# Design review: a minibinder against a DNA repair methyltransferase

The binder covers a helical face, together with neighbouring loops, a short strand and part of a second helix, on methylated-DNA--[protein]-cysteine S-methyltransferase from Pseudomonadota.

Target sequence: MISWISTSDRIINSEQGFTAIIPGPHCKLGIQSDDSRILGIEFLSPEEQDISPKNGMAEEAVVQITRWLNDPEWDISLPLIEMGTVFQRKIWRALLEIKPGQPKTYGEVAREIGSGARAVGNACRANPYPVIVPCHRIIAANGLGGFAGERRGMRLDTKRWLLAHEGYKANK

Starting binder, 63 residues: SEEERLKRIKSFGMPEVVMRAYLKVWDKLPKKERNFILKMYKKYKGKLSKELREIFEEKAKLN

Folding the sequences together gives this model.
């Protein structure tokens, strides 16, 4: 179960360093946290050095994310700082409703939200908690589609891995 | 399946960091998860520091 923790200052989170860096599929996963909340997850170069978790929150995050990477049926239950615009939050909450192995298209989510596919894609790129908030579960109608977060975003091979991990065969 | 999980760990695995995190929560893990981690340990123990191997073997045997 994901717990959203309200804050009025999301900019501070972008200035903090990682409290853990662990191996992930075709990447490293950077975890930002304070003592009680997750502040961000980032995909990093597979060349990044691992960082042992620096606090108890980071330790718990490493355990839950790693167990999910080993067993996709296990839910992640971590306290996240609530970020983003009202629209972004609406999209990110809709992502959490998408079941593993049952990805939706950008168009399907757009219709459910009353928006356009491009706006949905932009919100996916702004997701501060990839893996936990499963933006990889939105795909294009004819394939995996472009992935959000080009600045520190999920590589296509990482997205393919995550979908396959959840039992989805991406033929396109 | 357990074999598919081991294959996925192999593709990106870094057992030192992951094993240290599992050690810290070892007593809270279900038996099935402990058994999986033991299999992972046997597969990757050669890549772990001597310190971690000694700690894990003591902890995993429950004394």
């Amino acid at each position: 179960m994901i717990s959203w923790i309200s804050t009025s200052d999301r900019i501070i989170n972008s200035e903090q360093g990682f409290t853990a860096i662990i191996p992930g599929p075709h990447c490293k996963l950077g975890i930002q946290s304070d003592d009680s909340r997750i502040l961000g997850i980032e995909f990093l170069s597979p060349e990044e050095q691992d960082i042992s978790p620096k606090n108890g929150m980071a330790e718990e995050a490493v355990v839950q994310i790693t167990r999910w990477l080993n067993d996709p049926e296990w839910d992640i239950s971590l306290p996240l700082i609530e970020m983003g615009t009202v629209f972004q939050r609406k999209i990110w909450r809709a992502l959490l409703e998408i079941k593993p192995g049952q990805p939706k298209t950008y168009g399907e989510v757009a219709r459910e939200i009353g928006s356009g596919a491009r706006a949905v894609g932009n919100a996916c790129r702004a997701n501060p908690y990839p893996v936990i908030v499963p933006c990889h579960r939105i795909i294009a109608a004819n394939g995996l589609g472009g992935f959000a977060g080009e600045r520190r975003g999920m590589r296509l091979d990482t997205k393919r891995w995550l979908l396959a991990h959840e039992g989805y065969k991406a033929n396109k | 399946s357990e074999e598919e999980r081991l294959k996925r760990i192999k593709s990106f695995g870094m057992p030192e960091v992951v094993m240290r995190a599992y050690l810290k929560v070892w007593d809270k893990l279900p038996k099935k998860e402990r058994n999986f981690i033991l299999k992972m340990y046997k597969k990757y123990k050669g890549k772990l520091s001597k310190e971690l191997r000694e700690i894990f073997e003591e902890k995993a045997k429950l004394n």

Every structure and outcome here reflects a computational prediction, not a laboratory measurement. Each trial makes one substitution in the incumbent, the best binder so far, and is judged against it.

## The first helix and its loop

Trial 1, p.Arg5Ser, removes an arginine that lies against target Asn70 and Asp71 and hydrogen-bonds to the Asn70 backbone. Grafting it onto the incumbent leaves the predicted grip about the same, and it is not kept. Ser5 only grazes target Asn70, which suggests that the arginine's contacts are dispensable.

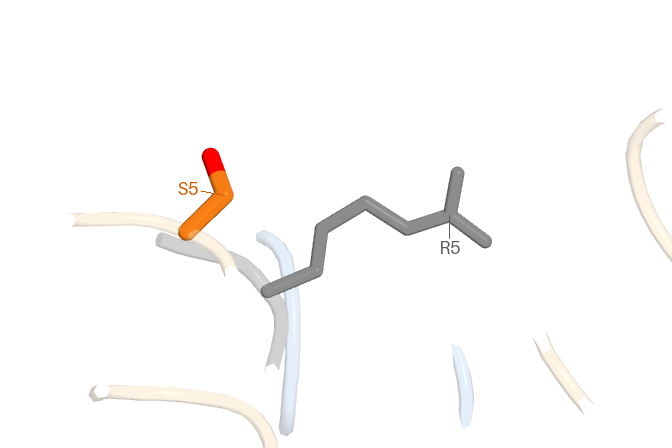
The p.Arg5Ser site, with the old side chain gray and the new one orange; target residues, blue in close-ups, are too distant to appear here. The close-ups each come from a single predicted structure, whose polar contacts are dashed; the description keeps to bonds found in a majority of the models.

Trial 2, p.Met14Gly, strips the side chain from a loop residue with no consistent target contact. The bottom line is poorer predicted binding. The variant cannot be placed reliably, perhaps because glycine loosens the loop; direct contacts offer no explanation.

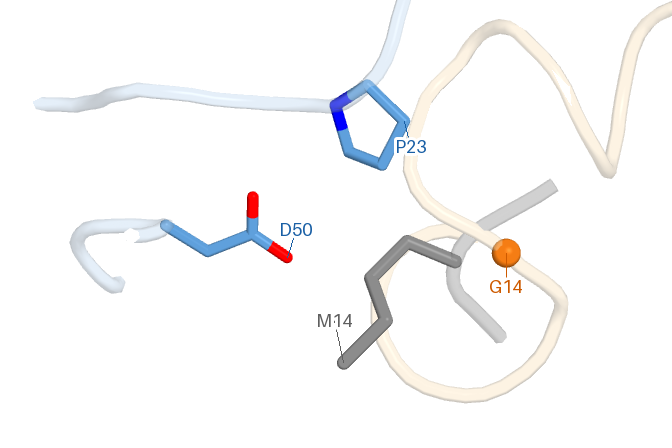
The p.Met14Gly variant overlaid on the earlier pose, near target Pro23 and Asp50.

## Along the second helix

Trial 3, p.Ala21Val, enlarges an alanine that rests on target Val62. With the incumbent as the baseline, predicted affinity rises sharply, and this variant takes over. Val21 keeps that contact and also reaches target Pro53 and Glu59. Its two extra methyl groups probably fill space that alanine leaves open between the target's loop and helix.

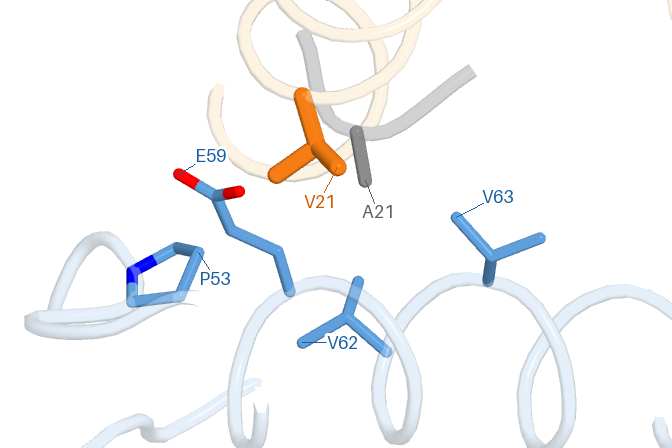
The p.Ala21Val site with target Pro53, Glu59, Val62 and Val63.

Trial 4, p.Val17Glu, puts an acid where valine meets target Ile22, Asp50 and Ser52. The modelled interaction loses much of its strength. The binder shifts, Glu17 lies against target Lys54, and binder Val21 and Lys24 lose their packing against target Glu59. Repulsion from target Asp50 is a plausible cause.

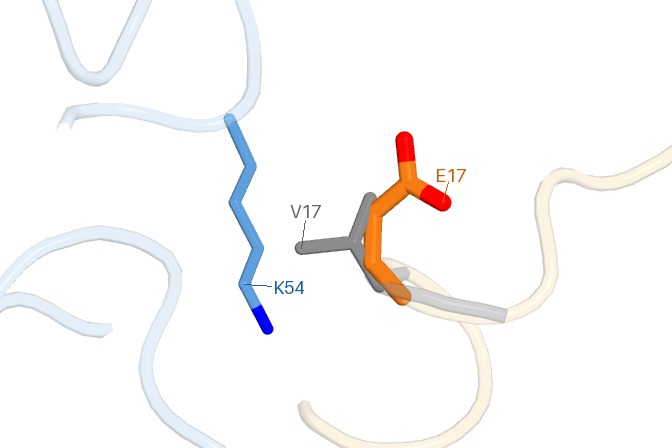
The p.Val17Glu site beside target Lys54, with the old binder overlaid on the new pose.

## Charged contacts and nonpolar patches

Trial 5, p.Glu33Arg, reverses the charge of a third-helix residue that forms a salt bridge with target Arg67 and leans on target Trp74. It is predicted to weaken binding greatly. No dependable pose emerges, probably because an attractive ion pair becomes two neighbouring positive charges.

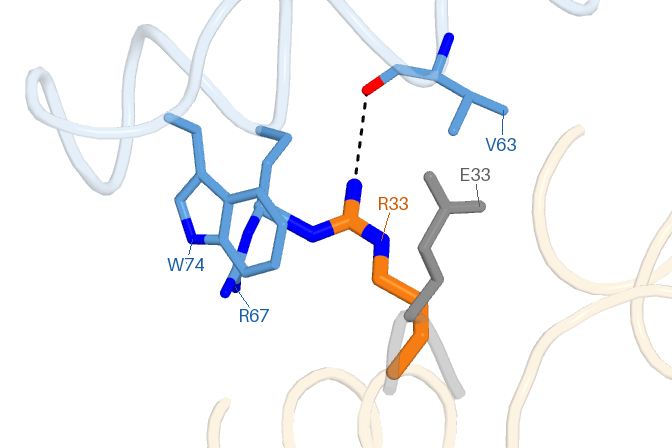
The p.Glu33Arg site with target Val63, Arg67 and Trp74.

Trial 6 turns to p.Phe12Ser. This loop phenylalanine sets its ring against target Gly24, Pro25, Leu69 and Trp161, while its backbone hydrogen-bonds to target Asn70. The substitution badly hurts predicted binding. The binder's position becomes uncertain, and serine is presumably too small and polar to cover this hydrophobic patch.

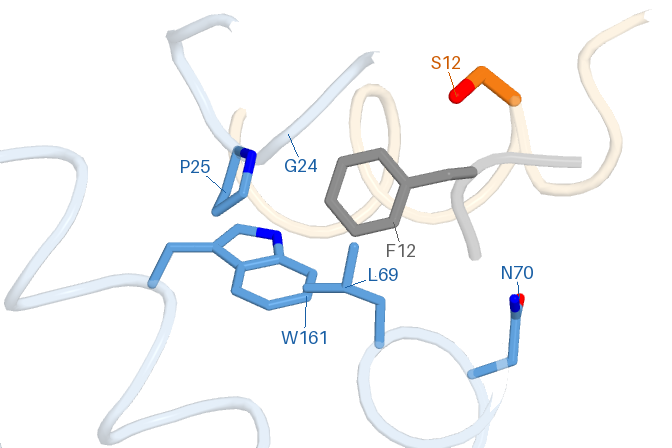
The p.Phe12Ser site with target Gly24, Pro25, Leu69, Asn70 and Trp161.

Trial 7, p.Lys24Leu, replaces a second-helix lysine that lies along target Glu59 and forms a salt bridge with it. Grafting it onto the incumbent greatly loosens the predicted grip. No clear binding mode remains, suggesting that nonpolar contact cannot stand in for the charge pair.

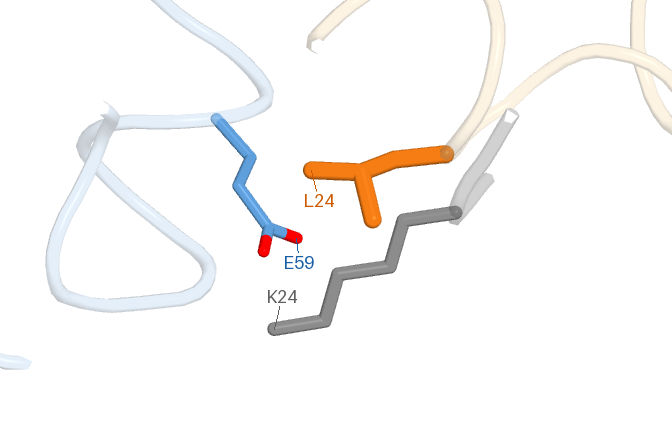
The p.Lys24Leu site with target Glu59.

Trial 8, p.Val21Lys, changes the valine seated among target Pro53, Glu59 and Val62. The result is far poorer predicted binding, with no reliable placement. Despite the nearby acid, a long, charged side chain probably fits badly in a space that suits a compact, nonpolar one.

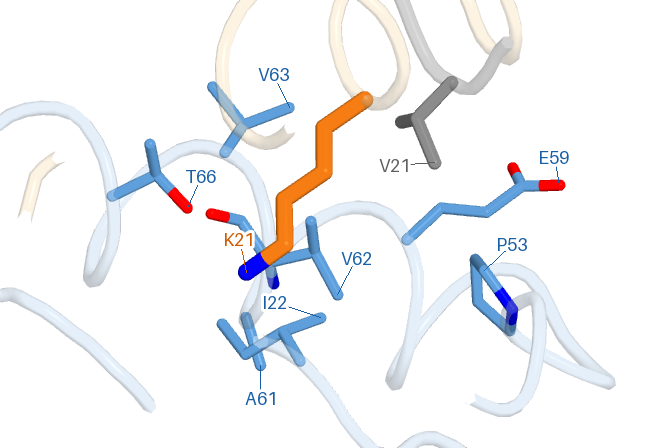
The p.Val21Lys variant overlaid on the earlier pose, with target residues including Pro53, Glu59 and Val62.

Trial 9, p.Phe12Arg, again replaces the ring that covers target Gly24, Pro25, Leu69 and Trp161. Relative to the incumbent, predicted affinity falls steeply, and the pose is unresolved. Since both serine and the much larger arginine fare badly, the patch seems to need hydrophobic character that size alone cannot supply.

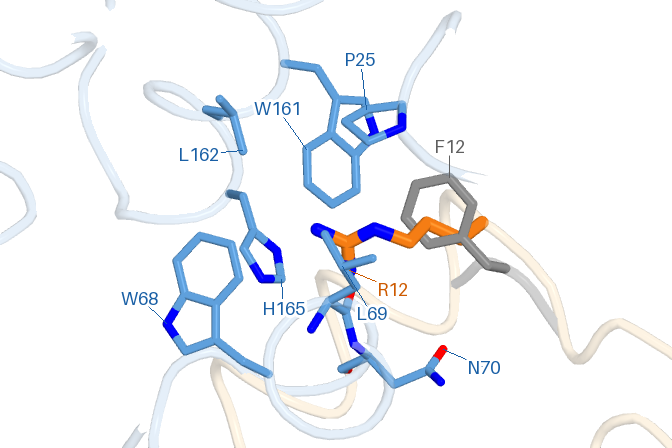
The p.Phe12Arg variant overlaid on the earlier pose, with target residues including Pro25, Leu69 and Trp161.

Trial 10, p.Lys10Trp, swaps a loop lysine that just brushes target Leu69 for a bulky aromatic. The modelled interaction loses strength. Trp10 finds no lasting partner, and although contacts form elsewhere, binder Glu33 slips off target Trp74 and binder Phe36 off target Arg67. The cost may therefore be indirect.

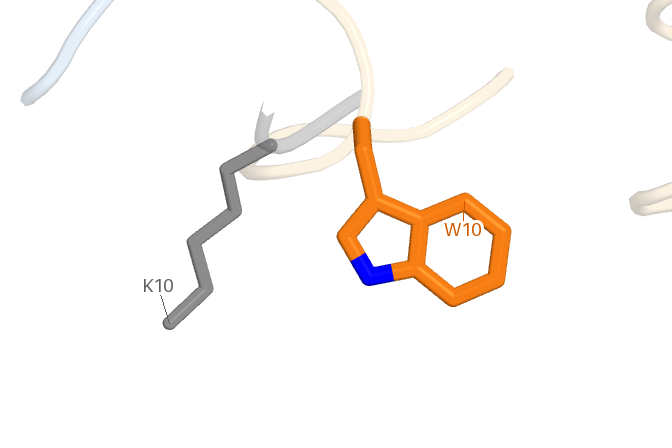
The p.Lys10Trp site, with the old binder overlaid on the new pose and no target residue near enough to draw.

Trial 11, p.Val18Leu, lengthens a second-helix side chain that sits on target Thr66. It is predicted to weaken binding severely. The variant has no convincing pose, possibly because the helices lie too close here to admit leucine.

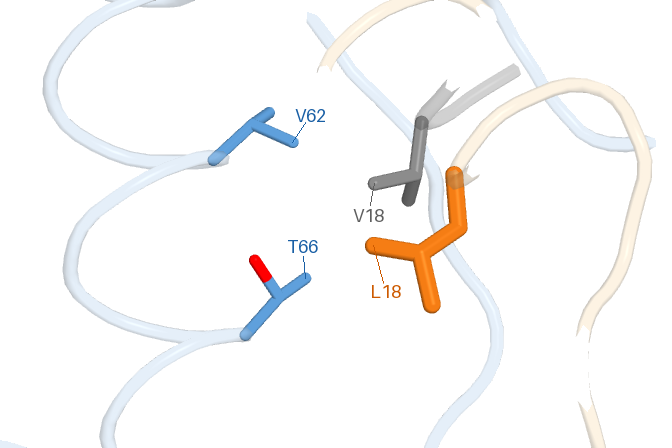
The p.Val18Leu site with target Val62 and Thr66.

Trial 12 brings us to p.Lys24Tyr, at the lysine paired with target Glu59. It does heavy damage to predicted binding and leaves the binder's placement in doubt. Neither tyrosine nor leucine carries a positive charge, which strengthens the inference that this salt bridge matters.

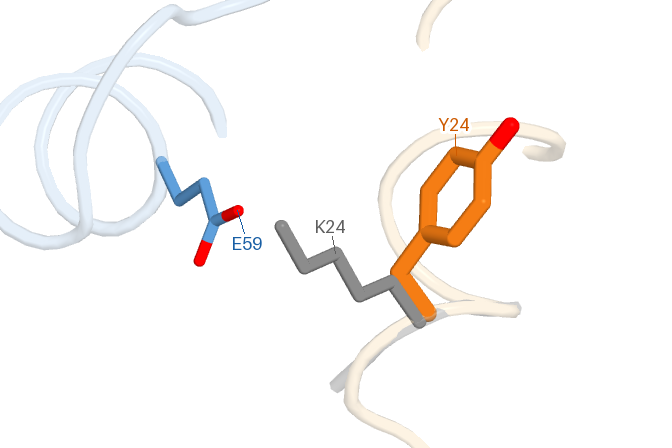
The p.Lys24Tyr variant overlaid on the earlier pose, beside target Glu59.

## Facing the target's central helix

Trial 13, p.Glu33Asp, shortens the acid that pairs with target Arg67 and touches target Trp74. Adding it to the incumbent improves the predicted grip, and it is carried forward with Val21. Asp33 has the same partners, so the contacts do not explain the gain. A shorter side chain may give up less freedom in forming the salt bridge.

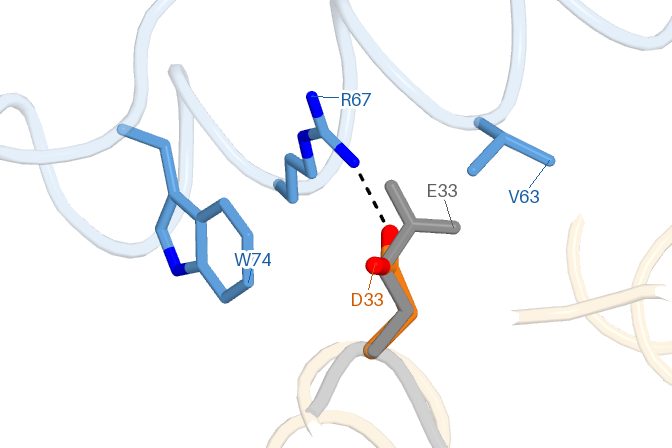
The p.Glu33Asp site with target Val63, Arg67 and Trp74.

Trial 14, p.Val25His, replaces a second-helix valine in faint contact with target Glu59 and Val63. The bottom line is much poorer predicted binding. His25 hydrogen-bonds to target Glu59, but binder Val21 loses target Val62. The ring may gain its polar contact at the expense of more valuable packing one turn away.

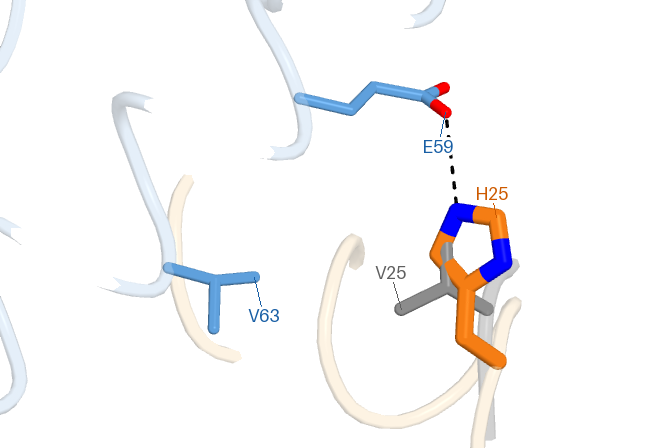
The p.Val25His site with target Glu59 and Val63.

Trial 15, p.Leu29Ile, moves the branch point of a loop side chain that skims target Val63. Against the incumbent's baseline, predicted affinity drops sharply. Ile29 makes no stable contact, and binder Phe36 loses target Arg67 and Trp74. Branching next to the backbone may alter how the loop positions the third helix.

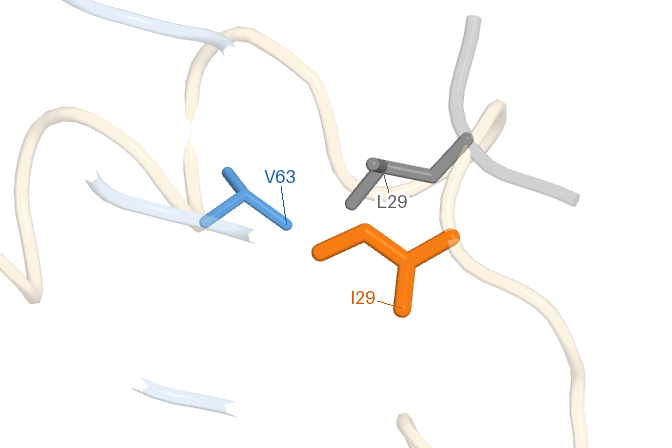
The p.Leu29Ile site with target Val63.

Trial 16, p.Tyr22Phe, removes the hydroxyl from a second-helix ring lightly touching target Val63 and Thr66. The modelled interaction becomes far weaker. Yet Phe22 sits more firmly on both residues and other packing increases, so the contacts leave this result unexplained. The hydroxyl may serve a polar role that is not evident in the incumbent's pose.

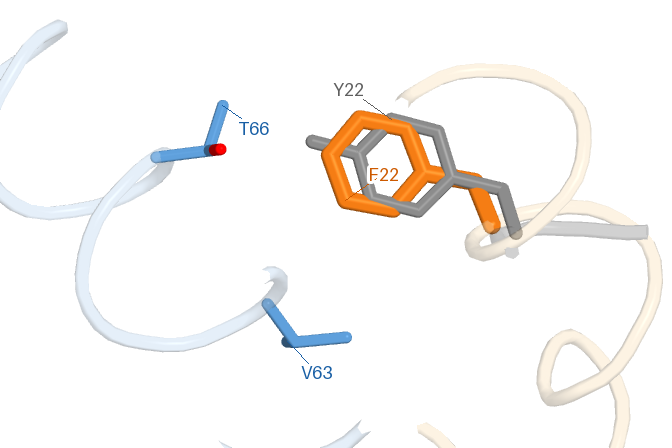
The p.Tyr22Phe site with target Val63 and Thr66.

## The first loop and the start of the second helix

Trial 17, p.Ile9Ala, trims a loop residue lying against target Asn70 and Trp161. It is predicted to strengthen binding, and joins Val21 and Asp33 in the incumbent. Ala9 meets target His165, while binder Phe12 trades target Pro25 and Trp161 for Thr66 and Asn70. Less bulk probably lets the loop settle differently against the central helix.

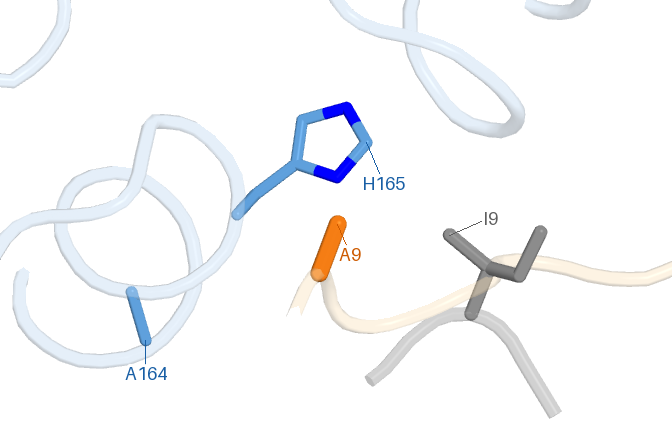
The p.Ile9Ala site with target Ala164 and His165.

Trial 18 concerns p.Val17Thr, where valine contacts target Ile22 and Asp50. Predicted binding hardly changes, and the incumbent stays. Thr17 hydrogen-bonds to target Asp50 but gives up Ile22, plausibly an even trade. This position seems to accept a small, neutral polar group far more readily than glutamate.

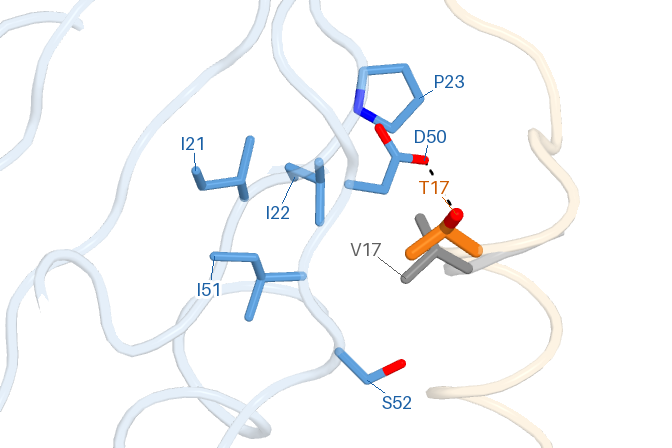
The p.Val17Thr site with target residues including Ile22, Asp50 and Ser52.

Trial 19, p.Gly13Leu, adds a side chain to a loop glycine whose backbone hydrogen-bonds to target Asn70. Grafting it onto the incumbent loosens the predicted grip. Leu13 rests on Asn70 without that bond, and binder Phe12 returns from target Thr66 and Asn70 to Pro25 and Trp161. Leucine appears to undo the loop arrangement that accompanies binder Ala9.

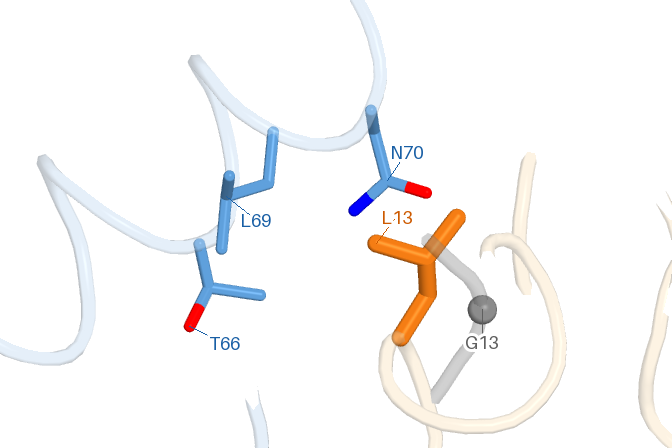
The p.Gly13Leu site with target Thr66, Leu69 and Asn70.

## The whole interface

The best design combines p.Ile9Ala, p.Ala21Val and p.Glu33Asp. It is predicted to bind far better than the starting binder, and its interface is modelled with confidence.

Final sequence: SEEERLKRAKSFGMPEVVMRVYLKVWDKLPKKDRNFILKMYKKYKGKLSKELREIFEEKAKLN

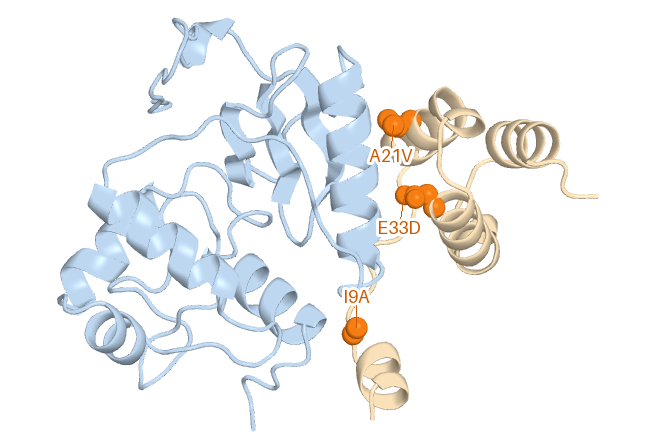
The final complex, with the target pale blue, the binder pale orange and the side chains changed from the start as orange spheres.

The predictions favor closely fitted nonpolar packing flanked by salt bridges. On the binder, that means a compact valine at position 21 against target Pro53 and Val62, another at 18 against target Thr66, and a hydrophobic ring at 12 over target Gly24 and Leu69. They also favor a positive charge at binder position 24 for target Glu59, and an acid at 33, preferably aspartate, for target Arg67.

In the binder's first loop, small residues are preferred at 9 and 13, while position 17 accepts valine or threonine. Binder Leu29 and Tyr22 are worth retaining, and the latter hydrogen-bonds to target Thr66 in the final model.

The predictions argue against breaking either charge pair, against glutamate at binder position 17, lysine at 21 or polar residues at 12, and against extra bulk at 10, 18 or 25 and glycine at 14. Even conservative substitutions can carry a large predicted cost on this surface, and additional contacts alone do not signal a better design.